# Substitutions in a minibinder against a DUF4878 protein

The target is a DUF4878 domain-containing protein from Spirochaetota, possibly just one domain of it. The site combines helices with neighboring strands and loops, and a helical 93-residue minibinder meets it through its second and third helices.

Target sequence: MKSKYFLLFCLLFIIFTSCSTEKQCAQTINKYISYSKEGQFDRIYNNLLTGPALDSFSYFVADMAQDKSSEKFNEIVNTYRKIKKIKIIQIEPYENDEVAIKFQLIRKDGVVEDTPWWRFKKEDGKMKIMKFSKH

Starting binder: SEEEEEILSELEDLLSELEDLLSELEEVSKSEEGKERRRRIRRAFIKVYEELIDIIEDALEKGSVKSPKIRKILSDIFLDAHYLYIFKLYEAQ

Here is the predicted structure of the unmutated complex.
Amino acid sequence: MKSKYFLLFCLLFIIFTSCSTEKQCAQTINKYISYSKEGQFDRIYNNLLTGPALDSFSYFVADMAQDKSSEKFNEIVNTYRKIKKIKIIQIEPYENDEVAIKFQLIRKDGVVEDTPWWRFKKEDGKMKIMKFSKH
Amino acid sequence: SEEEEEILSELEDLLSELEDLLSELEEVSKSEEGKERRRRIRRAFIKVYEELIDIIEDALEKGSVKSPKIRKILSDIFLDAHYLYIFKLYEAQ
Repeated sequence: MKSKYFLLFCLLFIIFTSCSTEKQCAQTINKYISYSKEGQFDRIYNNLLTGPALDSFSYFVADMAQDKSSEKFNEIVNTYRKIKKIKIIQIEPYENDEVAIKFQLIRKDGVVEDTPWWRFKKEDGKMKIMKFSKH
Repeated sequence: SEEEEEILSELEDLLSELEDLLSELEEVSKSEEGKERRRRIRRAFIKVYEELIDIIEDALEKGSVKSPKIRKILSDIFLDAHYLYIFKLYEAQ
């Protein structure tokens, strides 16, 4: 391989690795939405959350175990099913390998909604939701 | 404790504000003429929601609220606010 093509490959590799954190956070958000669409909130609790977000979500999992027929539960699931994709708008680095992400929810009907900021922390090689807020 | 009661009182007020904002949003015209008013109400809702969530998560993280009973109440308030955000904000359009 000629040296100029090797340098181009290295530059592209560097660019992709610098976006790794944002991509991992997007993967976690997409899994959160995917599990919500199927009412699999126990998988969110067990795999996607840490810290205060995990503590906050604990009642949600218990509520599912006791009343999966609730109208409130079904309305939440159905609302998530209207989401087509997300779009990350901002990323802010924090101490201790944490980042905050501002993103938009894009509905199947084209409506775009802003979210609260979510804060992420790296655990076991994965970016987990640490807080459903920025600070 | 007095600190825990102040936290719960503040959270109850913020939840009431979220409900009031959603009620206001449902009353605004869905026409083009109401578009800017609806946008402002949604922005206000997000700011109040973020403040409410910040208070809950900060209290749980710093351990200023250690009682399991109070921590469960905080989790319940979180779920109510989260459902208001996800369900009502999207369904009020």

All structures and binding changes here are computed, and none has been checked by measurement. Substitutions are always in the binder, and each design is compared with the baseline, the best design so far.

## D80I

Q: Binder D80 forms a salt bridge with target K72. What does D80I do?

A: It is expected to hurt badly. No reliable pose emerges, plausibly because isoleucine cannot pair with lysine's charge.

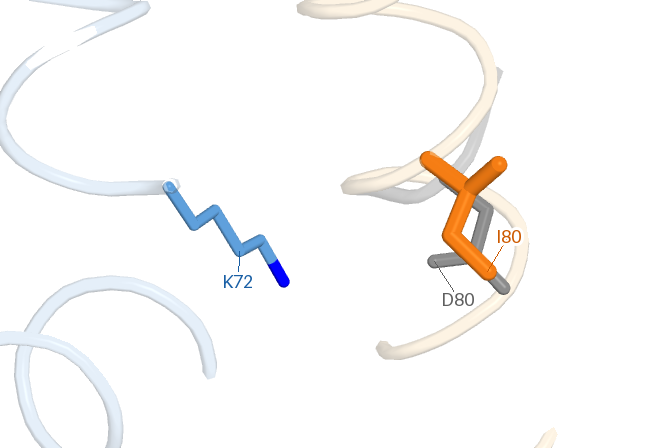
D80I beside target K72, with the old side chain gray, the new one orange and target residues blue. The close-ups each come from a single predicted structure, whose polar contacts are dashed; the discussion ignores those that don't recur across predictions.

## D54P

Q: Binder D54, in helix 2, hydrogen-bonds to target S133. How does D54P fare?

A: It comes out behind in the prediction, with its placement uncertain. Proline removes the bonding side chain and probably distorts the helix.

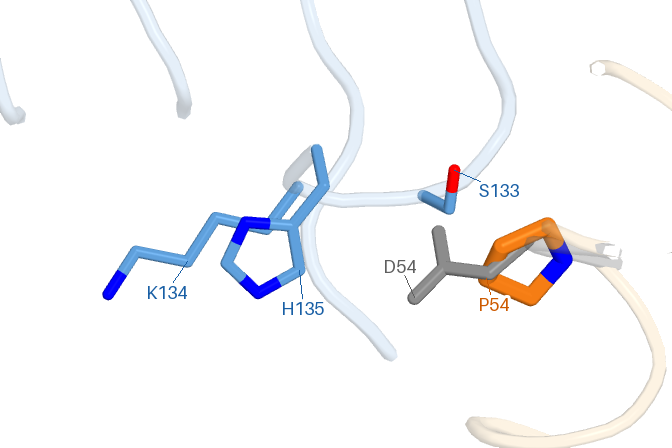
D54P near target S133, K134 and H135.

## R42Y

Q: What happens when R42Y replaces the binder's salt-bridge partner for target E113?

A: The substitution is expected to hurt. The complex cannot be modelled confidently, perhaps because neutral tyrosine leaves that acid unpaired.

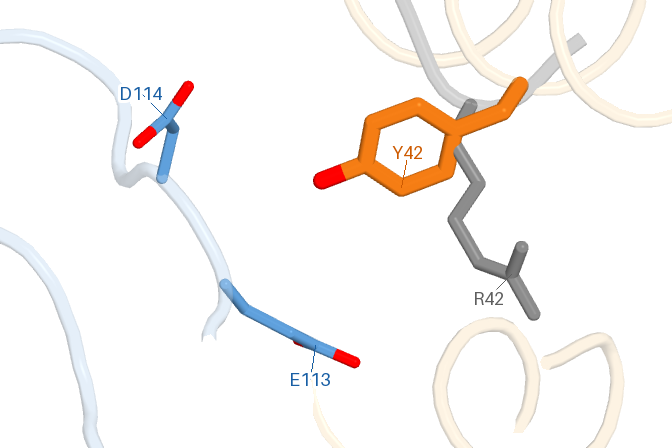
R42Y near target E113 and D114.

## D54Q+L60R+E61Q+D76F

Q: Binder D54 bonds to target S133, L60 rests on target D55, E61 meets target P52 and K131, and D76 grazes target Y59. What follows from D54Q+L60R+E61Q+D76F?

A: The design falls far behind in the prediction, without a dependable pose. Removing three acids and adding arginine may suit target K131 poorly, though no substitution is isolated.

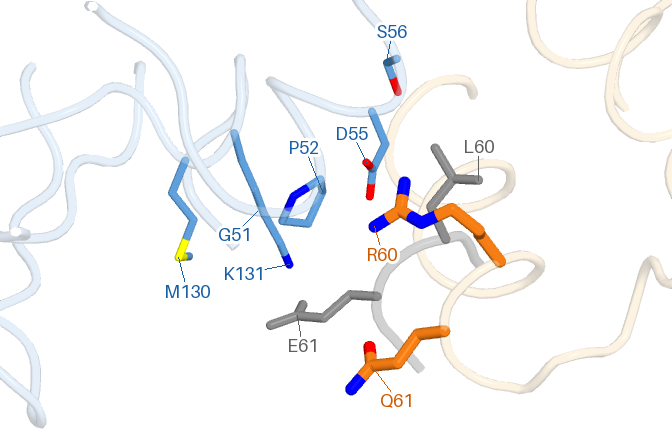
L60R+E61Q near target P52, D55 and K131.

## E50L+S75E+Y83D

Q: Binder E50 and S75 bond to the backbones of target W117 and S56, respectively, while Y83 lies against target K72 and I76. What about E50L+S75E+Y83D?

A: Together they are expected to hurt greatly, and no convincing pose remains. Leucine cannot keep the hydrogen bond, and aspartate is probably a poor substitute for a packed ring.

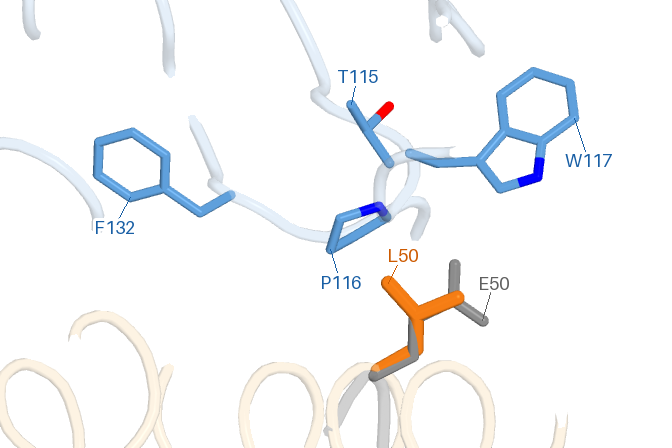
E50L, laid onto the earlier pose, near target P116 and W117.

## D80F

Q: How does D80F work at the binder position that pairs with target K72?

A: It comes out behind in the prediction, again with no reliable pose. As with isoleucine, the missing negative charge is the likely reason.

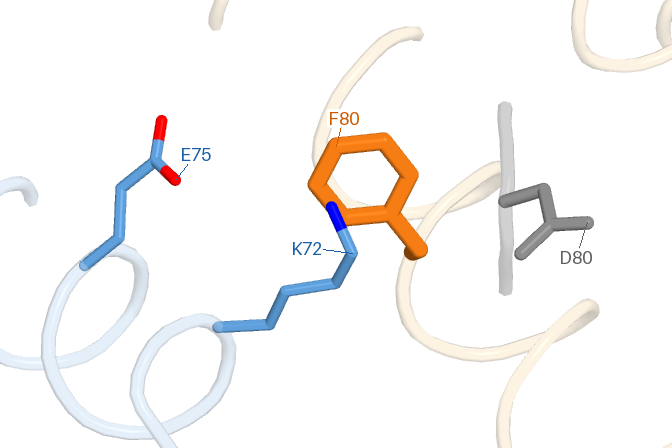
D80F near target K72 and E75.

## E57N+E61L+L79F+Y83F

Q: Binder E57 bonds to target F132 and S133, E61 pairs with target K131, L79 touches target F60, and Y83 touches target K72 and I76. Where does E57N+E61L+L79F+Y83F land?

A: Far behind in the prediction, with docking unresolved. Shorter asparagine may not reach glutamate's partners, but any of the four could contribute.

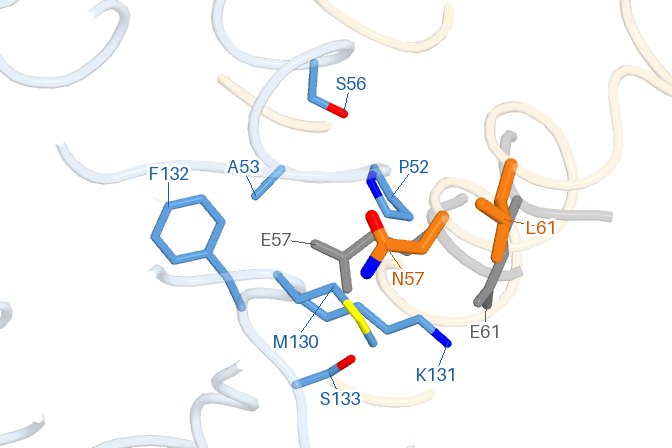
E57N+E61L near target P52, K131, F132 and S133.

## E50A+R71K+S75V

Q: Binder E50 bonds to target W117, R71 pairs with target D55, and S75 sits against target S56 and Y59. What comes of E50A+R71K+S75V?

A: This set is expected to hurt considerably and gives no trustworthy pose. Lysine keeps the charge, so suspicion falls more on alanine's lost hydrogen bond or valine's branched bulk.

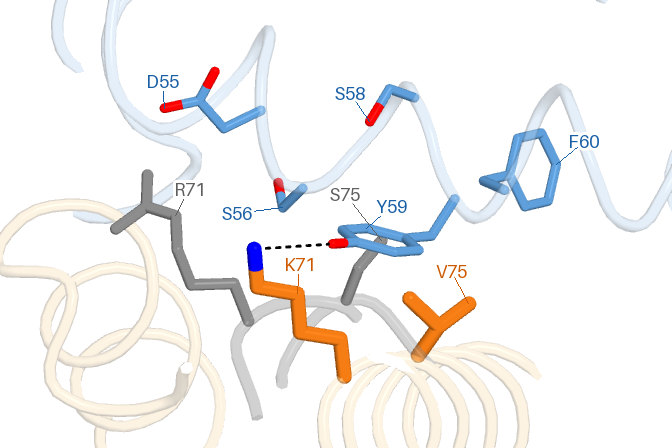
R71K+S75V near target D55, S56 and Y59.

## F78Y

Q: Binder F78 lies against target S56 and F132. What does F78Y change?

A: It is expected to help and becomes the baseline. The ring keeps both contacts and adds a hydrogen bond to the target F132 backbone, presumably through its hydroxyl. That appears to outweigh losing binder R71's salt bridge and binder S75's backbone bond.

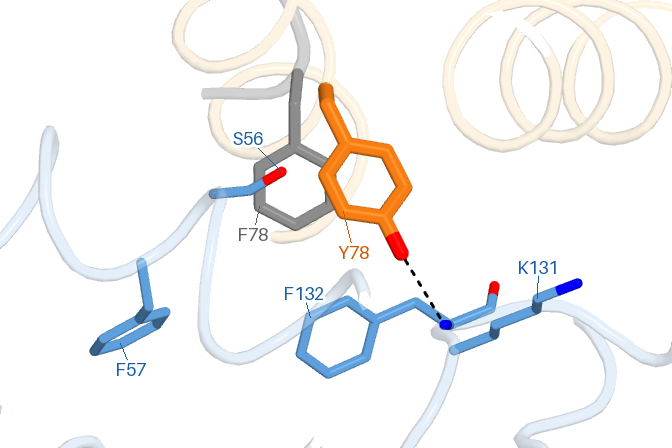
F78Y near target S56 and F132.

## R71K+Y83L+F87L

Q: Binder Y83 now bonds to target Y32 amid target F41, F57, F60, I76 and Y80. Binder F87 touches target T79, and R71 skims target Y59. How does R71K+Y83L+F87L do?

A: It comes out well behind in the prediction, lacking a credible pose. Leucine may underfill the aromatic pocket around binder position 83, though that substitution is not tested alone.

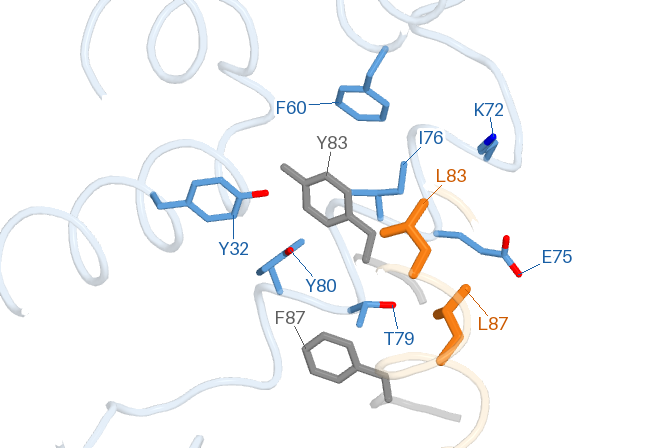
Y83L+F87L near target Y32, F60, I76 and T79.

## E50K

Q: Binder E50 rests on target P116. What is the effect of reversing its charge with E50K?

A: It is expected to hurt severely. Lysine finds no lasting contact, and binder Y49 also leaves target P116. Recovering binder R71's salt bridge apparently cannot compensate for loosening the hold on this loop.

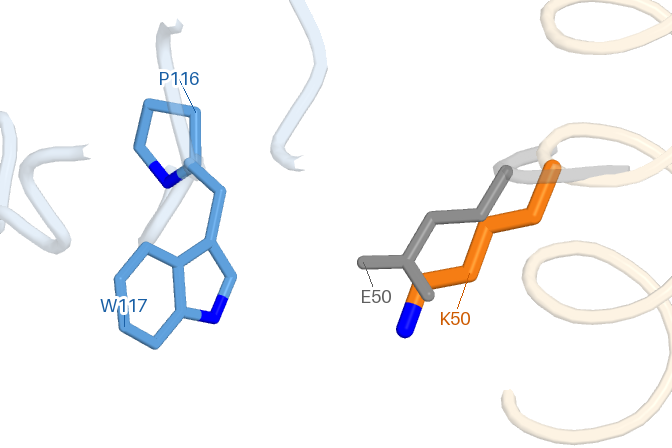
E50K near target P116 and W117.

## L8I+L79F+K88M+Y90A

Q: Binder L79 touches target F57 and F60, Y90 engages target V111, E113 and D114, and L8 and K88 have no steady partners. What does L8I+L79F+K88M+Y90A yield?

A: The design comes out behind in the prediction. The pose moves, binder F79 keeps only target F60, and binder A90 makes just glancing contacts. Other salt bridges form, but losing the one from binder D80 to target K72 may matter more.

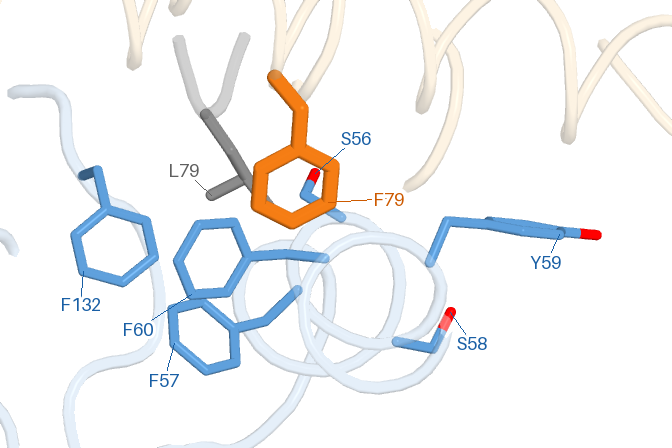
L79F near target F57 and F60.

## Y78N+F87L+E91L

Q: Binder Y78 meets target S56 and F132, F87 touches target T79, and E91 pairs with target K82. What happens with Y78N+F87L+E91L?

A: A large loss is predicted, with no settled pose. Giving up two rings and a salt bridge at once probably removes too much of the interface.

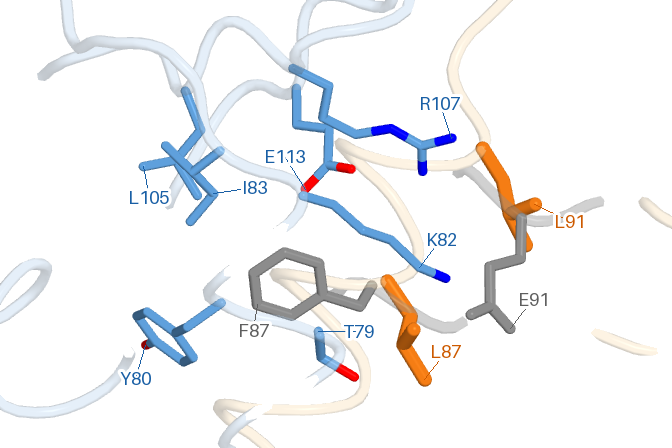
F87L+E91L, laid onto the earlier pose, near target T79 and K82.

## Y90A

Q: Binder Y90 lies on target V111 and E113 and bonds to the target D114 backbone. What does Y90A do alone?

A: It comes out about level in the prediction, and the baseline stays. Alanine still touches target E113 in a shifted pose, where binder Y49 gains a bond to target F132 and binder E57 loses one. The ring seems dispensable, so its removal alone is unlikely to explain the earlier setback with Y90A.

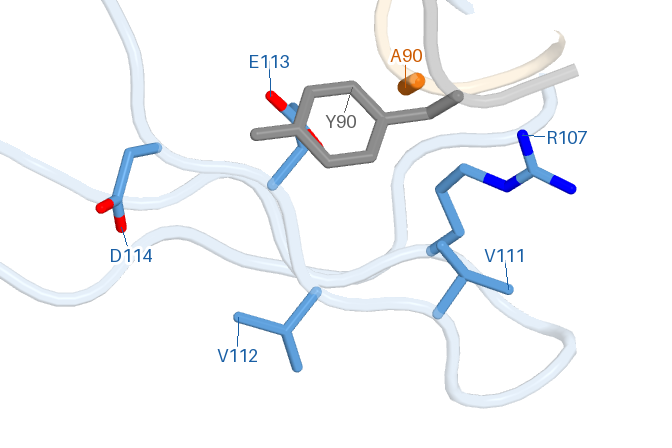
Y90A near target V111, E113 and D114.

## K72L+I86L+Y90F

Q: Binder K72 touches target Y59 and pairs with target D63, I86 rests on target P116, and Y90 bonds to target D114. How does K72L+I86L+Y90F compare?

A: It is expected to hurt heavily and cannot be placed with confidence. Since binder position 90 tolerates alanine, the lost salt bridge or the reshaped side chain at 86 is more suspect.

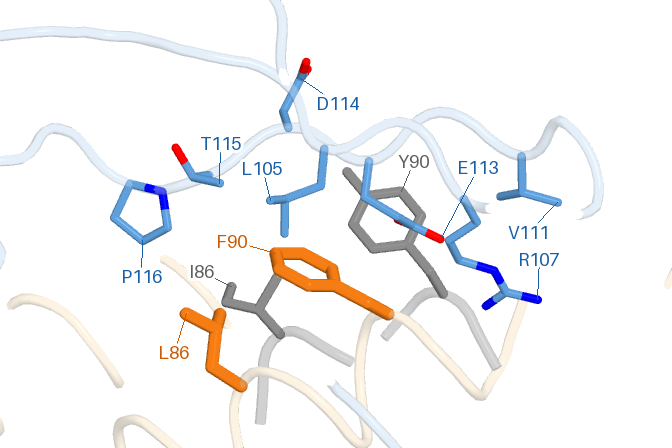
I86L+Y90F near target E113, D114 and P116.

## E57V+L60I+D76L

Q: Binder E57 bonds to target F132 and S133, L60 brushes target S56, and D76 sits near the like-charged target D63. What results from E57V+L60I+D76L?

A: It comes out behind in the prediction. Binder L76 removes the repulsion and contacts target Y59 and D63, while binder I60 changes little. Binder V57 touches target P52 and K131 but loses both hydrogen bonds, which is the likely cost.

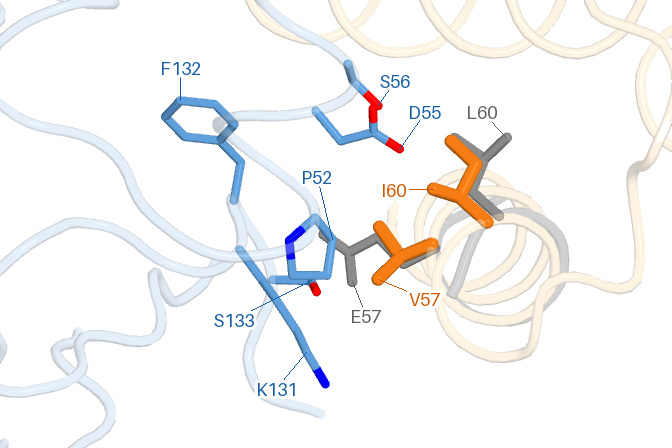
E57V+L60I near target P52, S56, F132 and S133.

## E61S+R71K+I86M

Q: Binder E61 meets target P52 and K131, R71 grazes target Y59, and I86 rests on target P116. What does E61S+R71K+I86M bring?

A: The trio comes out ahead in the prediction and joins F78Y in the baseline. Binder S61 gives up the salt bridge but touches target P52 and D55, binder K71 bonds to target Y59, and flexible binder M86 settles against target T79 and Y80. Better packing along the target's helices may explain the gain, with no single substitution earning the credit.

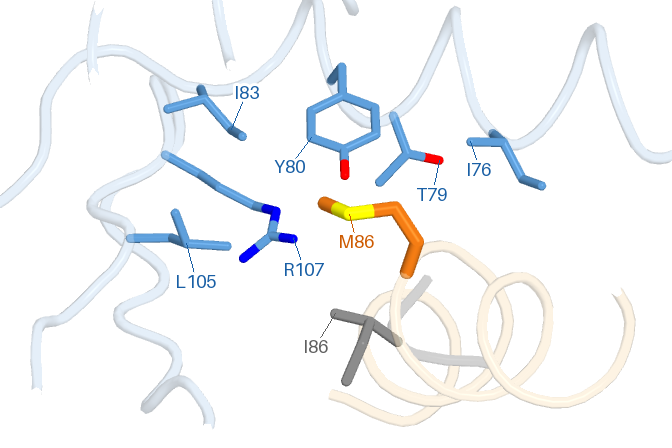
I86M near target I76, T79 and Y80, with the old binder laid onto the new pose.

## D54E+V65I+S75G+L79G

Q: Binder D54 engages target K131 and S133, S75 bonds to target Y59 and D63, L79 touches target F60 and K72, and V65 has no steady partner. What about D54E+V65I+S75G+L79G?

A: The combination is expected to help, and all four are carried forward. Binder E54 lies against target S133 and H135, I65 remains unengaged, and the glycines only skim the target. Binder E50 and E57 regain bonds to target W117 and S133, respectively. Less bulk on helix 3 may let the binder seat better, although the contributions cannot be separated.

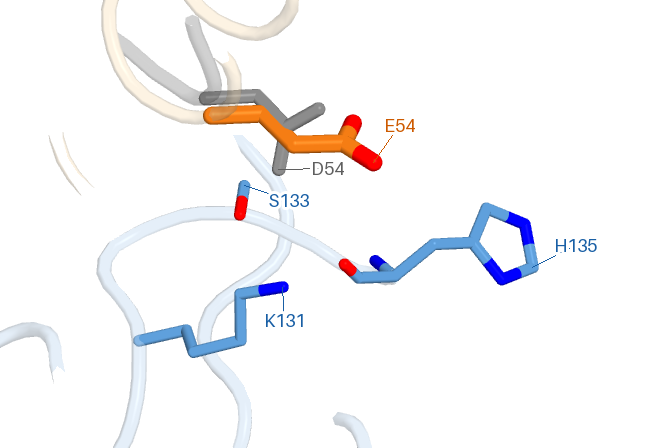
D54E near target K131, S133 and H135.

## R43K+L60V+D80N+F87M

Q: Binder R43 and D80 pair with target D114 and K72, respectively, L60 touches target S56 and Y59, and F87 touches target E75. How does R43K+L60V+D80N+F87M turn out?

A: It comes out far behind in the prediction. Binder V60 and M87 still find contacts, but binder K43 has no steady partner and binder N80 hardly reaches target K72. Losing both salt bridges is the probable cause.

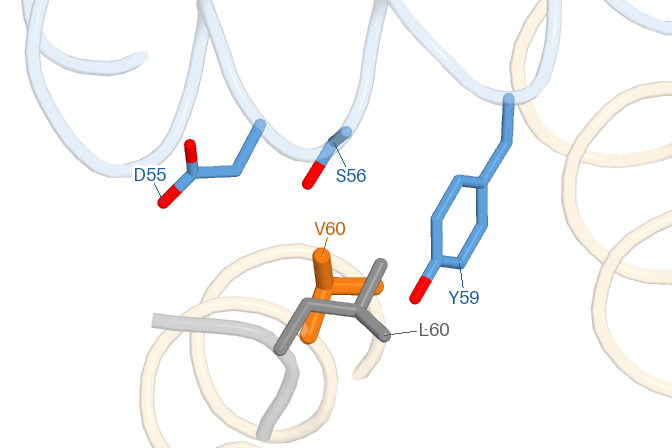
L60V near target D55, S56 and Y59.

## What the target wants from a binder

The best design carries D54E+E61S+V65I+R71K+S75G+F78Y+L79G+I86M. It comes out far ahead of the start in the prediction, with a confidently modelled interface.

Best binder: SEEEEEILSELEDLLSELEDLLSELEEVSKSEEGKERRRRIRRAFIKVYEELIEIIEDALSKGSIKSPKIKKILGDIYGDAHYLYMFKLYEAQ

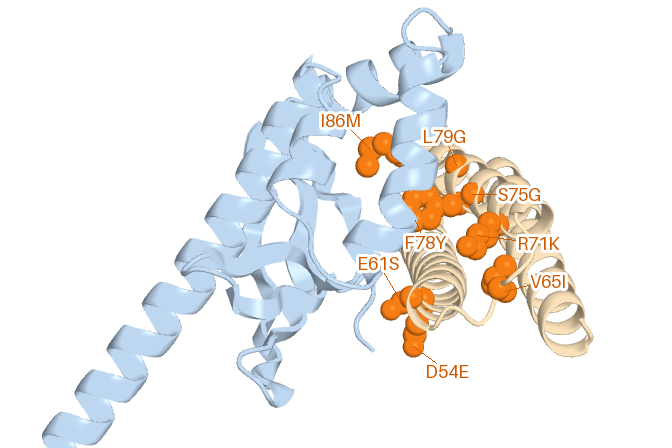
The final complex, with the target pale blue, the binder pale orange and side chains that differ from the start as orange spheres.

On helix 2, the predictions favor long polar side chains. Binder R42 and R43 pair with target E113 and D114, binder E50 bonds to the backbones of target W117 and K134, and binder E57 bonds to target F132 and S133.

On helix 3, they favor an acid at binder position 80, facing target K72, and tyrosine at 78, which ends up against target S56 and F60. With support only from combined substitutions, they also favor tyrosine at 83, methionine at 86 against target T79 and Y80, and small residues at 61, 75 and 79. Binder Y90 makes contacts but proved replaceable in an earlier baseline.

The predictions argue against proline at binder position 54, lysine at 50, tyrosine at 42 and hydrophobic residues at 80. Trading the polar anchors for nonpolar side chains is generally expected to weaken binding.